# Designing a minibinder for hydrophobin SC16

The target is the class I hydrophobin SC16 from Schizophyllum commune.

Target sequence: TAVPRDVNGGTPPKSCSSGPVYCCNKTEDHLDKGTTALLGLLNIKIGDLKDLVGLNCSPLSVIGVGGNSCSAQTVCCTNTYQHGLVNVGCTPINIGL

Starting binder: SERDDRFWDAMFEILEDFLERHDAGDPRAFADFERRYRRIDGDRRLSPQLRRRFRIIYELLRRKAQ

All structures and binding outcomes here are computed predictions, not measurements.

## The target's helix and neighboring loops

Problem 1. Do methionine in place of the binder's Phe12, lysine in place of Arg53 and aspartate in place of Ile56 improve or worsen predicted binding?

Solution. They worsen it greatly. Originally, Phe12 meets target Gly34, Thr35, Leu38 and Leu55, Arg53 hydrogen-bonds to target Asn56, Cys57 and His83, and Ile56 touches target Gln82. The variant cannot be placed reliably, so contacts cannot assign blame. The starting binder remains the reference, the best design so far, on which each step builds.

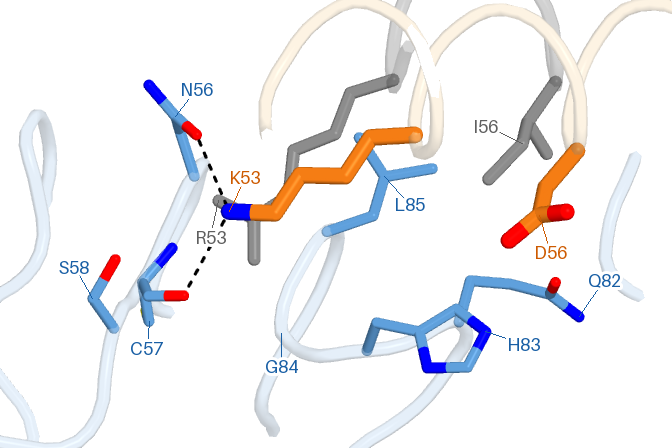
Lys53 and Asp56 (orange) replace Arg53 and Ile56 (gray) near target Asn56, Gln82 and Leu85 (blue). Dashes in these pictures mark polar contacts in a single prediction; a bond that most other predictions lack is treated as absent in the text.

Problem 2. Does alanine in place of Leu61 make a better predicted binder?

Solution. Yes, it does. This third-helix position still touches target Leu41, while binder Leu15 gains target Leu38 and binder Asp5 loses its hydrogen bond to target Asn25. A smaller side chain may let the helices settle closer. Ala61 joins the reference.

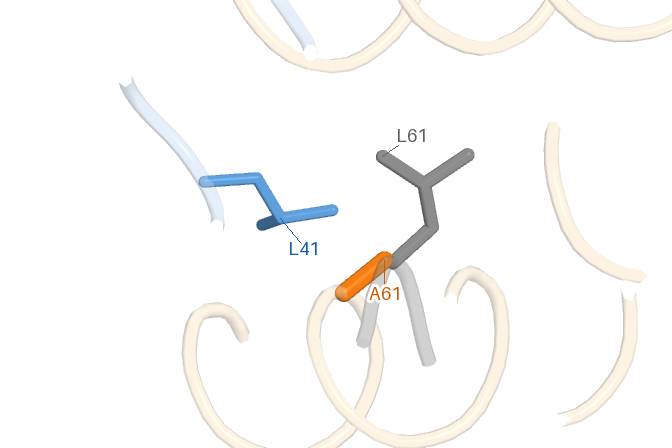
Alanine replaces Leu61 beside target Leu41.

Problem 3. What is the predicted binding consequence of alanine in place of Glu16?

Solution. None. This first-helix position keeps target Lys33 but loses its packing and backbone hydrogen bond with target Gly34, suggesting those are dispensable. The reference keeps Glu16.

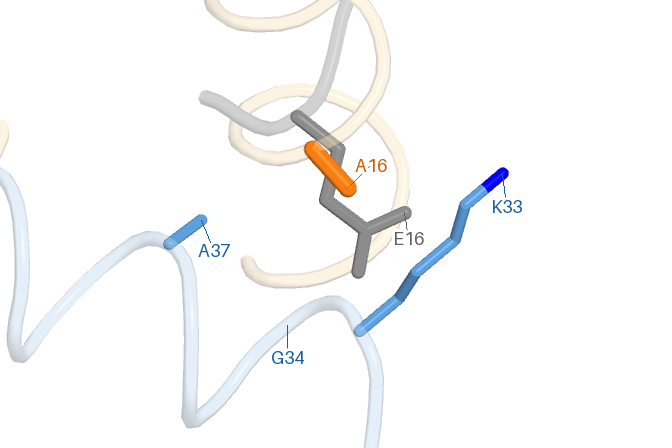
Alanine replaces Glu16 near target Lys33 and Gly34.

Problem 4. Would alanine in place of Glu59 be a predicted upgrade?

Solution. No, more of a wash. Neither side chain steadily touches the target, which probably explains the indifference. Glu59 stays.

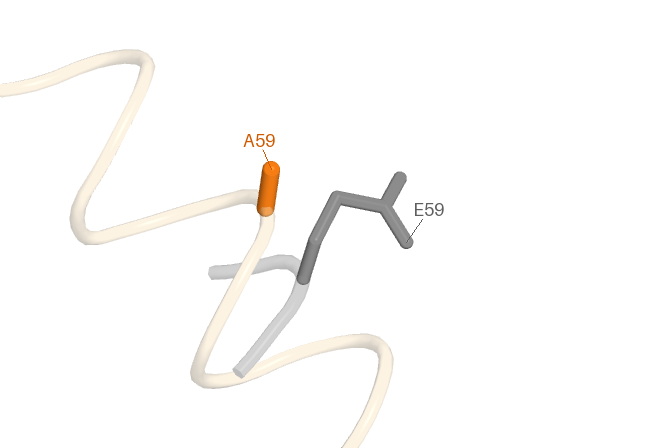
Alanine replaces Glu59, with no target residue nearby.

Problem 5. Should we expect threonine in place of Phe12, phenylalanine in place of Leu15 and asparagine in place of Gln49 to change binding?

Solution. Yes, much for the worse in the model. Thr12 loses the nonpolar patch at target Gly34, Leu38 and Leu55. Phe15 keeps target Leu38 and Leu41 but loses Ala37, and position 49 stays marginal. Uncovering the patch is a plausible cause, though not isolated.

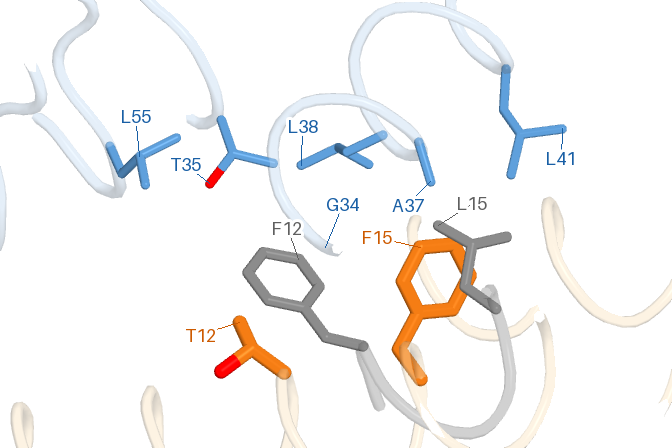
Thr12 and Phe15 replace Phe12 and Leu15 near target Leu38, Leu41 and Leu55.

## Around target Asn56 and Leu85

Problem 6. Do valine in place of Leu15, alanine in place of Glu16 and asparagine in place of Arg53 improve or worsen modelled binding?

Solution. They worsen it. Val15 loses target Leu38, Ala16 loses target Gly34, and Asn53 holds target Asn56 but misses the Cys57 backbone. Ala16 is neutral alone, so the other mutations or their combination probably matter.

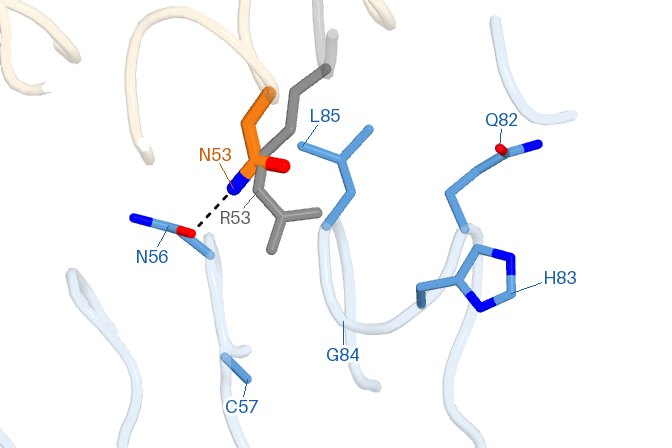
Asparagine replaces Arg53 near target Asn56, Cys57 and Leu85.

Problem 7. Do phenylalanine in place of Gln49, asparagine in place of Arg53 and lysine in place of Ile56 make a better predicted binder?

Solution. No, a worse one. Previously marginal, position 49 now hydrogen-bonds through its backbone to target Asn56. Lys56 trades packing against target Gln82 for a bond to its backbone. These bonds may not repay lost nonpolar contacts, including binder Phe12 with target Leu38.

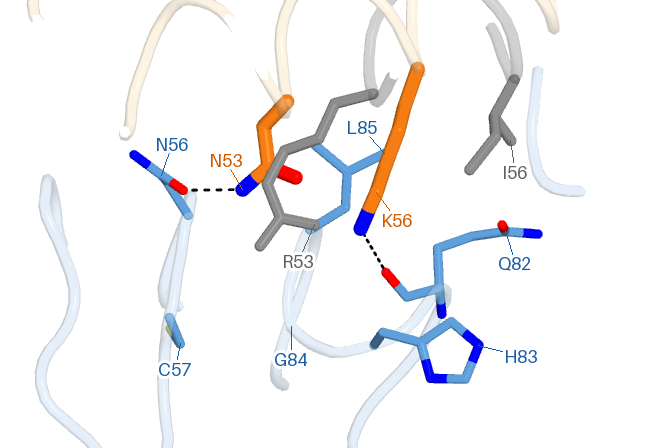
Asn53 and Lys56 replace Arg53 and Ile56 near target Asn56 and Gln82.

Problem 8. What is the computed effect of asparagine in place of Arg53 alone?

Solution. None. Asn53 gives up target Cys57 but still bonds to target Asn56 and rests against Leu85, which apparently suffices. By itself, this mutation cannot explain the previous two steps. Arg53 stays.

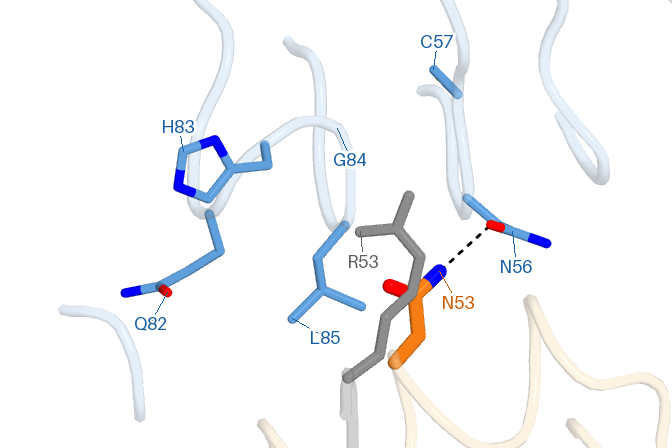
Asparagine replaces Arg53 beside target Asn56 and Leu85.

Problem 9. Suppose we put glutamine in place of Arg53. Is that a predicted upgrade?

Solution. No, about even. This longer amide also keeps target Asn56 and Leu85 while losing Cys57, suggesting that positive charge is optional here. The reference is unchanged.

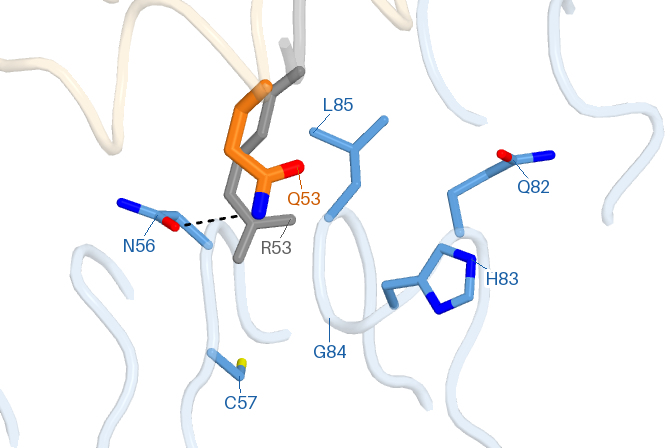
Glutamine replaces Arg53 beside target Asn56 and Leu85.

Problem 10. Should serine in place of Glu16, threonine in place of Arg53 and tyrosine in place of Leu60 leave predicted binding intact, or change it?

Solution. Change it, sharply for the worse. No trustworthy complex emerges, so explanations are guesses. Threonine may be too short to reach target Asn56, or tyrosine too bulky where Leu60 meets target Leu41 and Leu42.

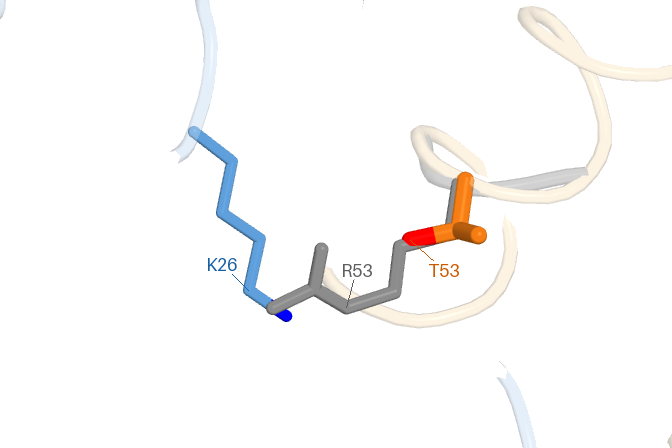
Threonine replaces Arg53, with the old binder laid onto the new pose and target Lys26 drawn.

Problem 11. Do valine in place of Leu15, asparagine in place of Arg53 and arginine in place of Ile56 improve or worsen predicted binding?

Solution. They worsen it greatly. Val15 loses target Leu38 and Leu41, and Asn53 loses target Cys57. Arg56 touches target His83 and exchanges packing against Gln82 for a backbone bond. Thinner nonpolar contact on both binder helices may be responsible.

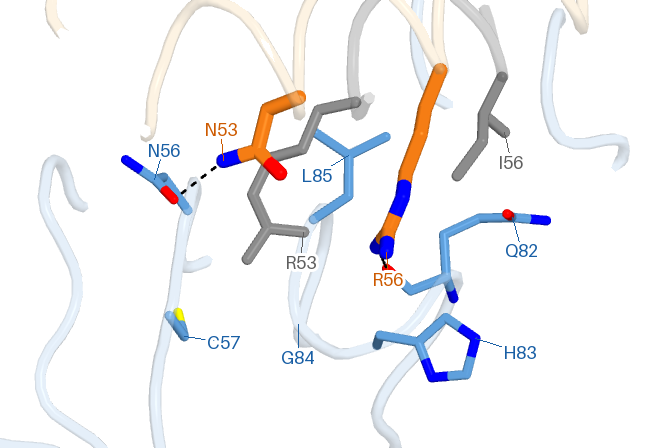
Asn53 and Arg56 replace Arg53 and Ile56 near target Asn56, Gln82 and His83.

## Across the target's helix and strands

Problem 12. Do methionine in place of Phe12, isoleucine in place of Asp41 and asparagine in place of Arg53 make a better predicted binder?

Solution. Yes, they do. Met12 keeps target Gly34 and Leu38 but releases Leu55. Binder Trp8 gains both those leucines, and binder Asp9 forms a salt bridge with target Lys26. Flexible methionine may make room for tryptophan, but no mutation earns sole credit. Position 41, on the binder's second helix, still lacks steady target contact, and Asn53 again loses target Cys57. All three enter the reference.

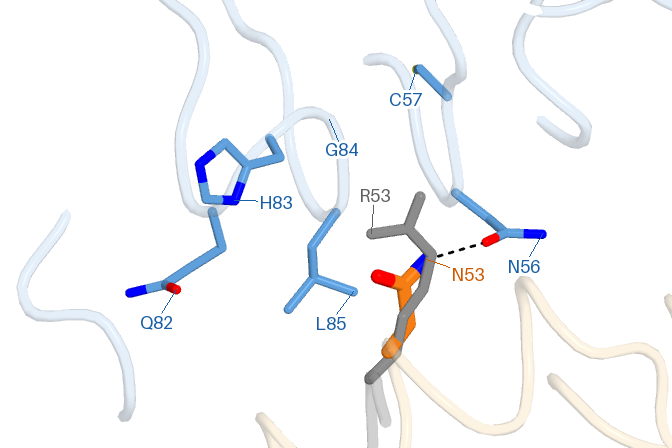
Asparagine replaces Arg53 near target Asn56 and Cys57.

Problem 13. What word describes the predicted consequence of arginine in place of Asp5, glutamate in place of Ala10 and arginine in place of Gln49?

Solution. Decline. Both arginines add hydrogen bonds to target Asn25, position 10 stays off the interface, and binder Glu16 trades target Gly34 for a salt bridge with target Lys33. These contacts do not readily explain the result.

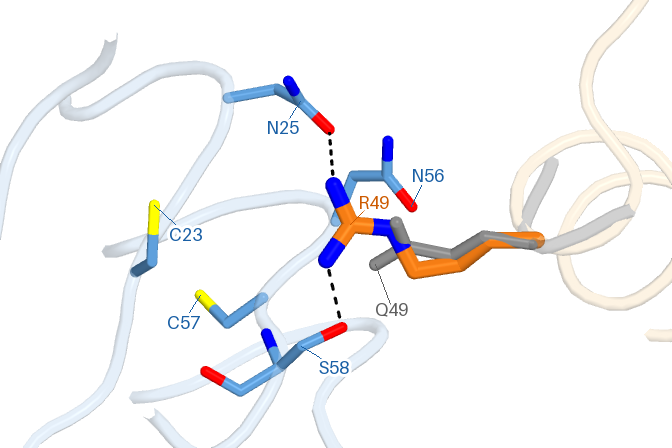
Arginine replaces Gln49 near target Asn25, Asn56 and Ser58.

Problem 14. Would leucine in place of Glu16, glutamine in place of Asn53 and valine in place of Lys64 be a predicted upgrade?

Solution. No, a large downgrade. Leu16 loses target Gly34, and Val64 only grazes target Leu41, where lysine rested. Gln53 keeps target Asn56 and Leu85. Similar losses are tolerated in earlier steps, so the cause is unclear.

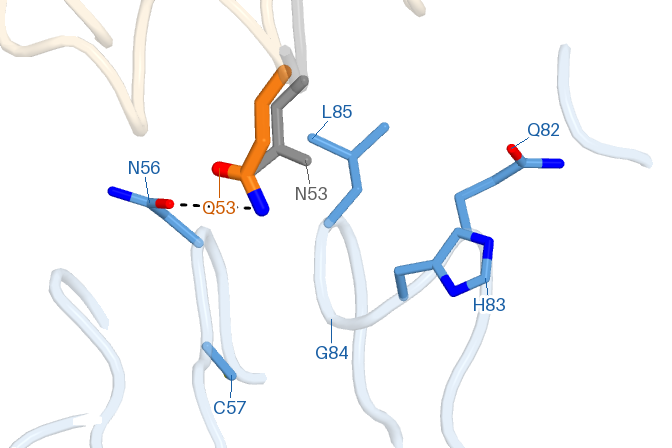
Glutamine replaces Asn53 beside target Asn56 and Leu85.

Problem 15. Should we expect alanine in place of Asp4, valine in place of Leu15 and arginine in place of Asn53 to change binding?

Solution. Yes, a slight improvement is predicted. Arg53 adds bonds to the backbone of target Cys57 and His83, Val15 swaps target Leu38 for Ala37 while keeping Leu41, and position 4 stays peripheral. Arginine's reach may help, although asparagine matches it in step 8. All three are carried forward.

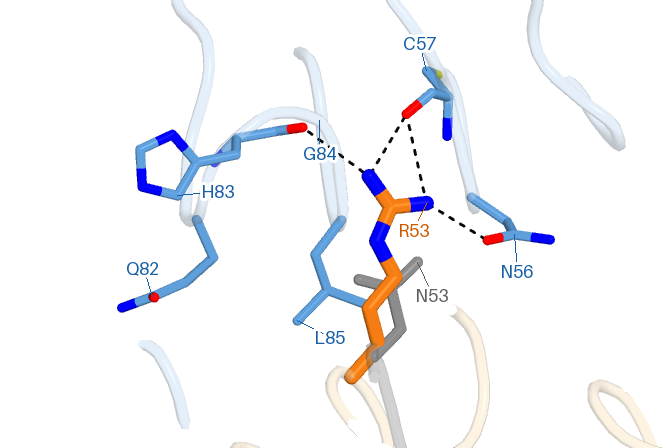
Arginine replaces Asn53 near target Asn56, Cys57 and His83.

Problem 16. Do valine in place of Leu19, lysine in place of Arg53 and aspartate in place of Ile56 improve or worsen modelled binding?

Solution. They worsen it. Val19 retains target Ala37 and Leu41, but Lys53 loses target His83, and Asp56 scarcely reaches target Gln82. Lysine's fewer hydrogen-bond donors and aspartate's meager nonpolar surface may both contribute. The reference stands.

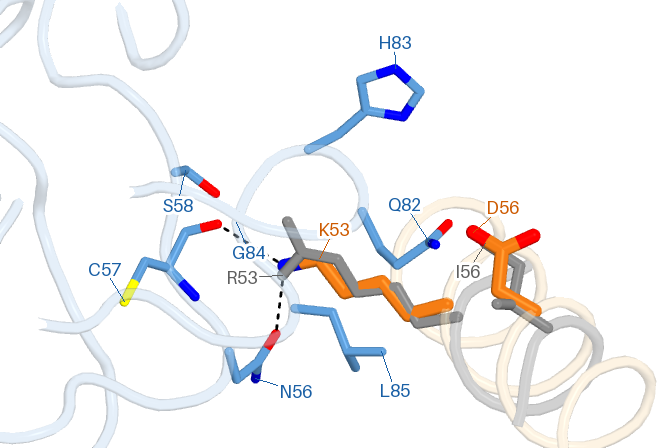
Lys53 and Asp56 replace Arg53 and Ile56 near target Gln82 and His83.

## What the target wants

The best design, from step 15, is predicted to bind far better than the start. It carries Ala4, Met12, Val15, Ile41 and Ala61, with Arg53 restored.

Final binder: SERADRFWDAMMEIVEDFLERHDAGDPRAFADFERRYRRIIGDRRLSPQLRRRFRIIYELARRKAQ

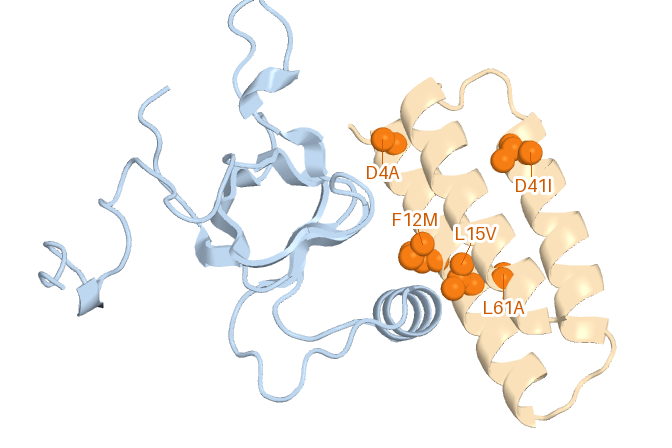
The final complex shows the target in pale blue, the binder in pale orange and side chains differing from the start as orange spheres.

The predictions favor nonpolar cover for the target helix around Ala37, Leu38, Leu41 and Leu42, supplied by binder Met12, Val15, Leu19, Ile57 and Leu60, with a small residue at 61. Binder Trp8 spans target Leu38, Leu55 and Leu85, while binder Asp9 and Gln49 make polar links to target Lys26 and Ser58, respectively. Position 53 needs to hydrogen-bond to target Asn56 while lying against Leu85, as arginine, asparagine and glutamine all do.

The predictions argue against charged residues at binder position 56, threonine at 12 and tyrosine at 60, though each appears only alongside other mutations. Extra hydrogen bonds do not guarantee better predicted binding, especially when they come at the cost of packing.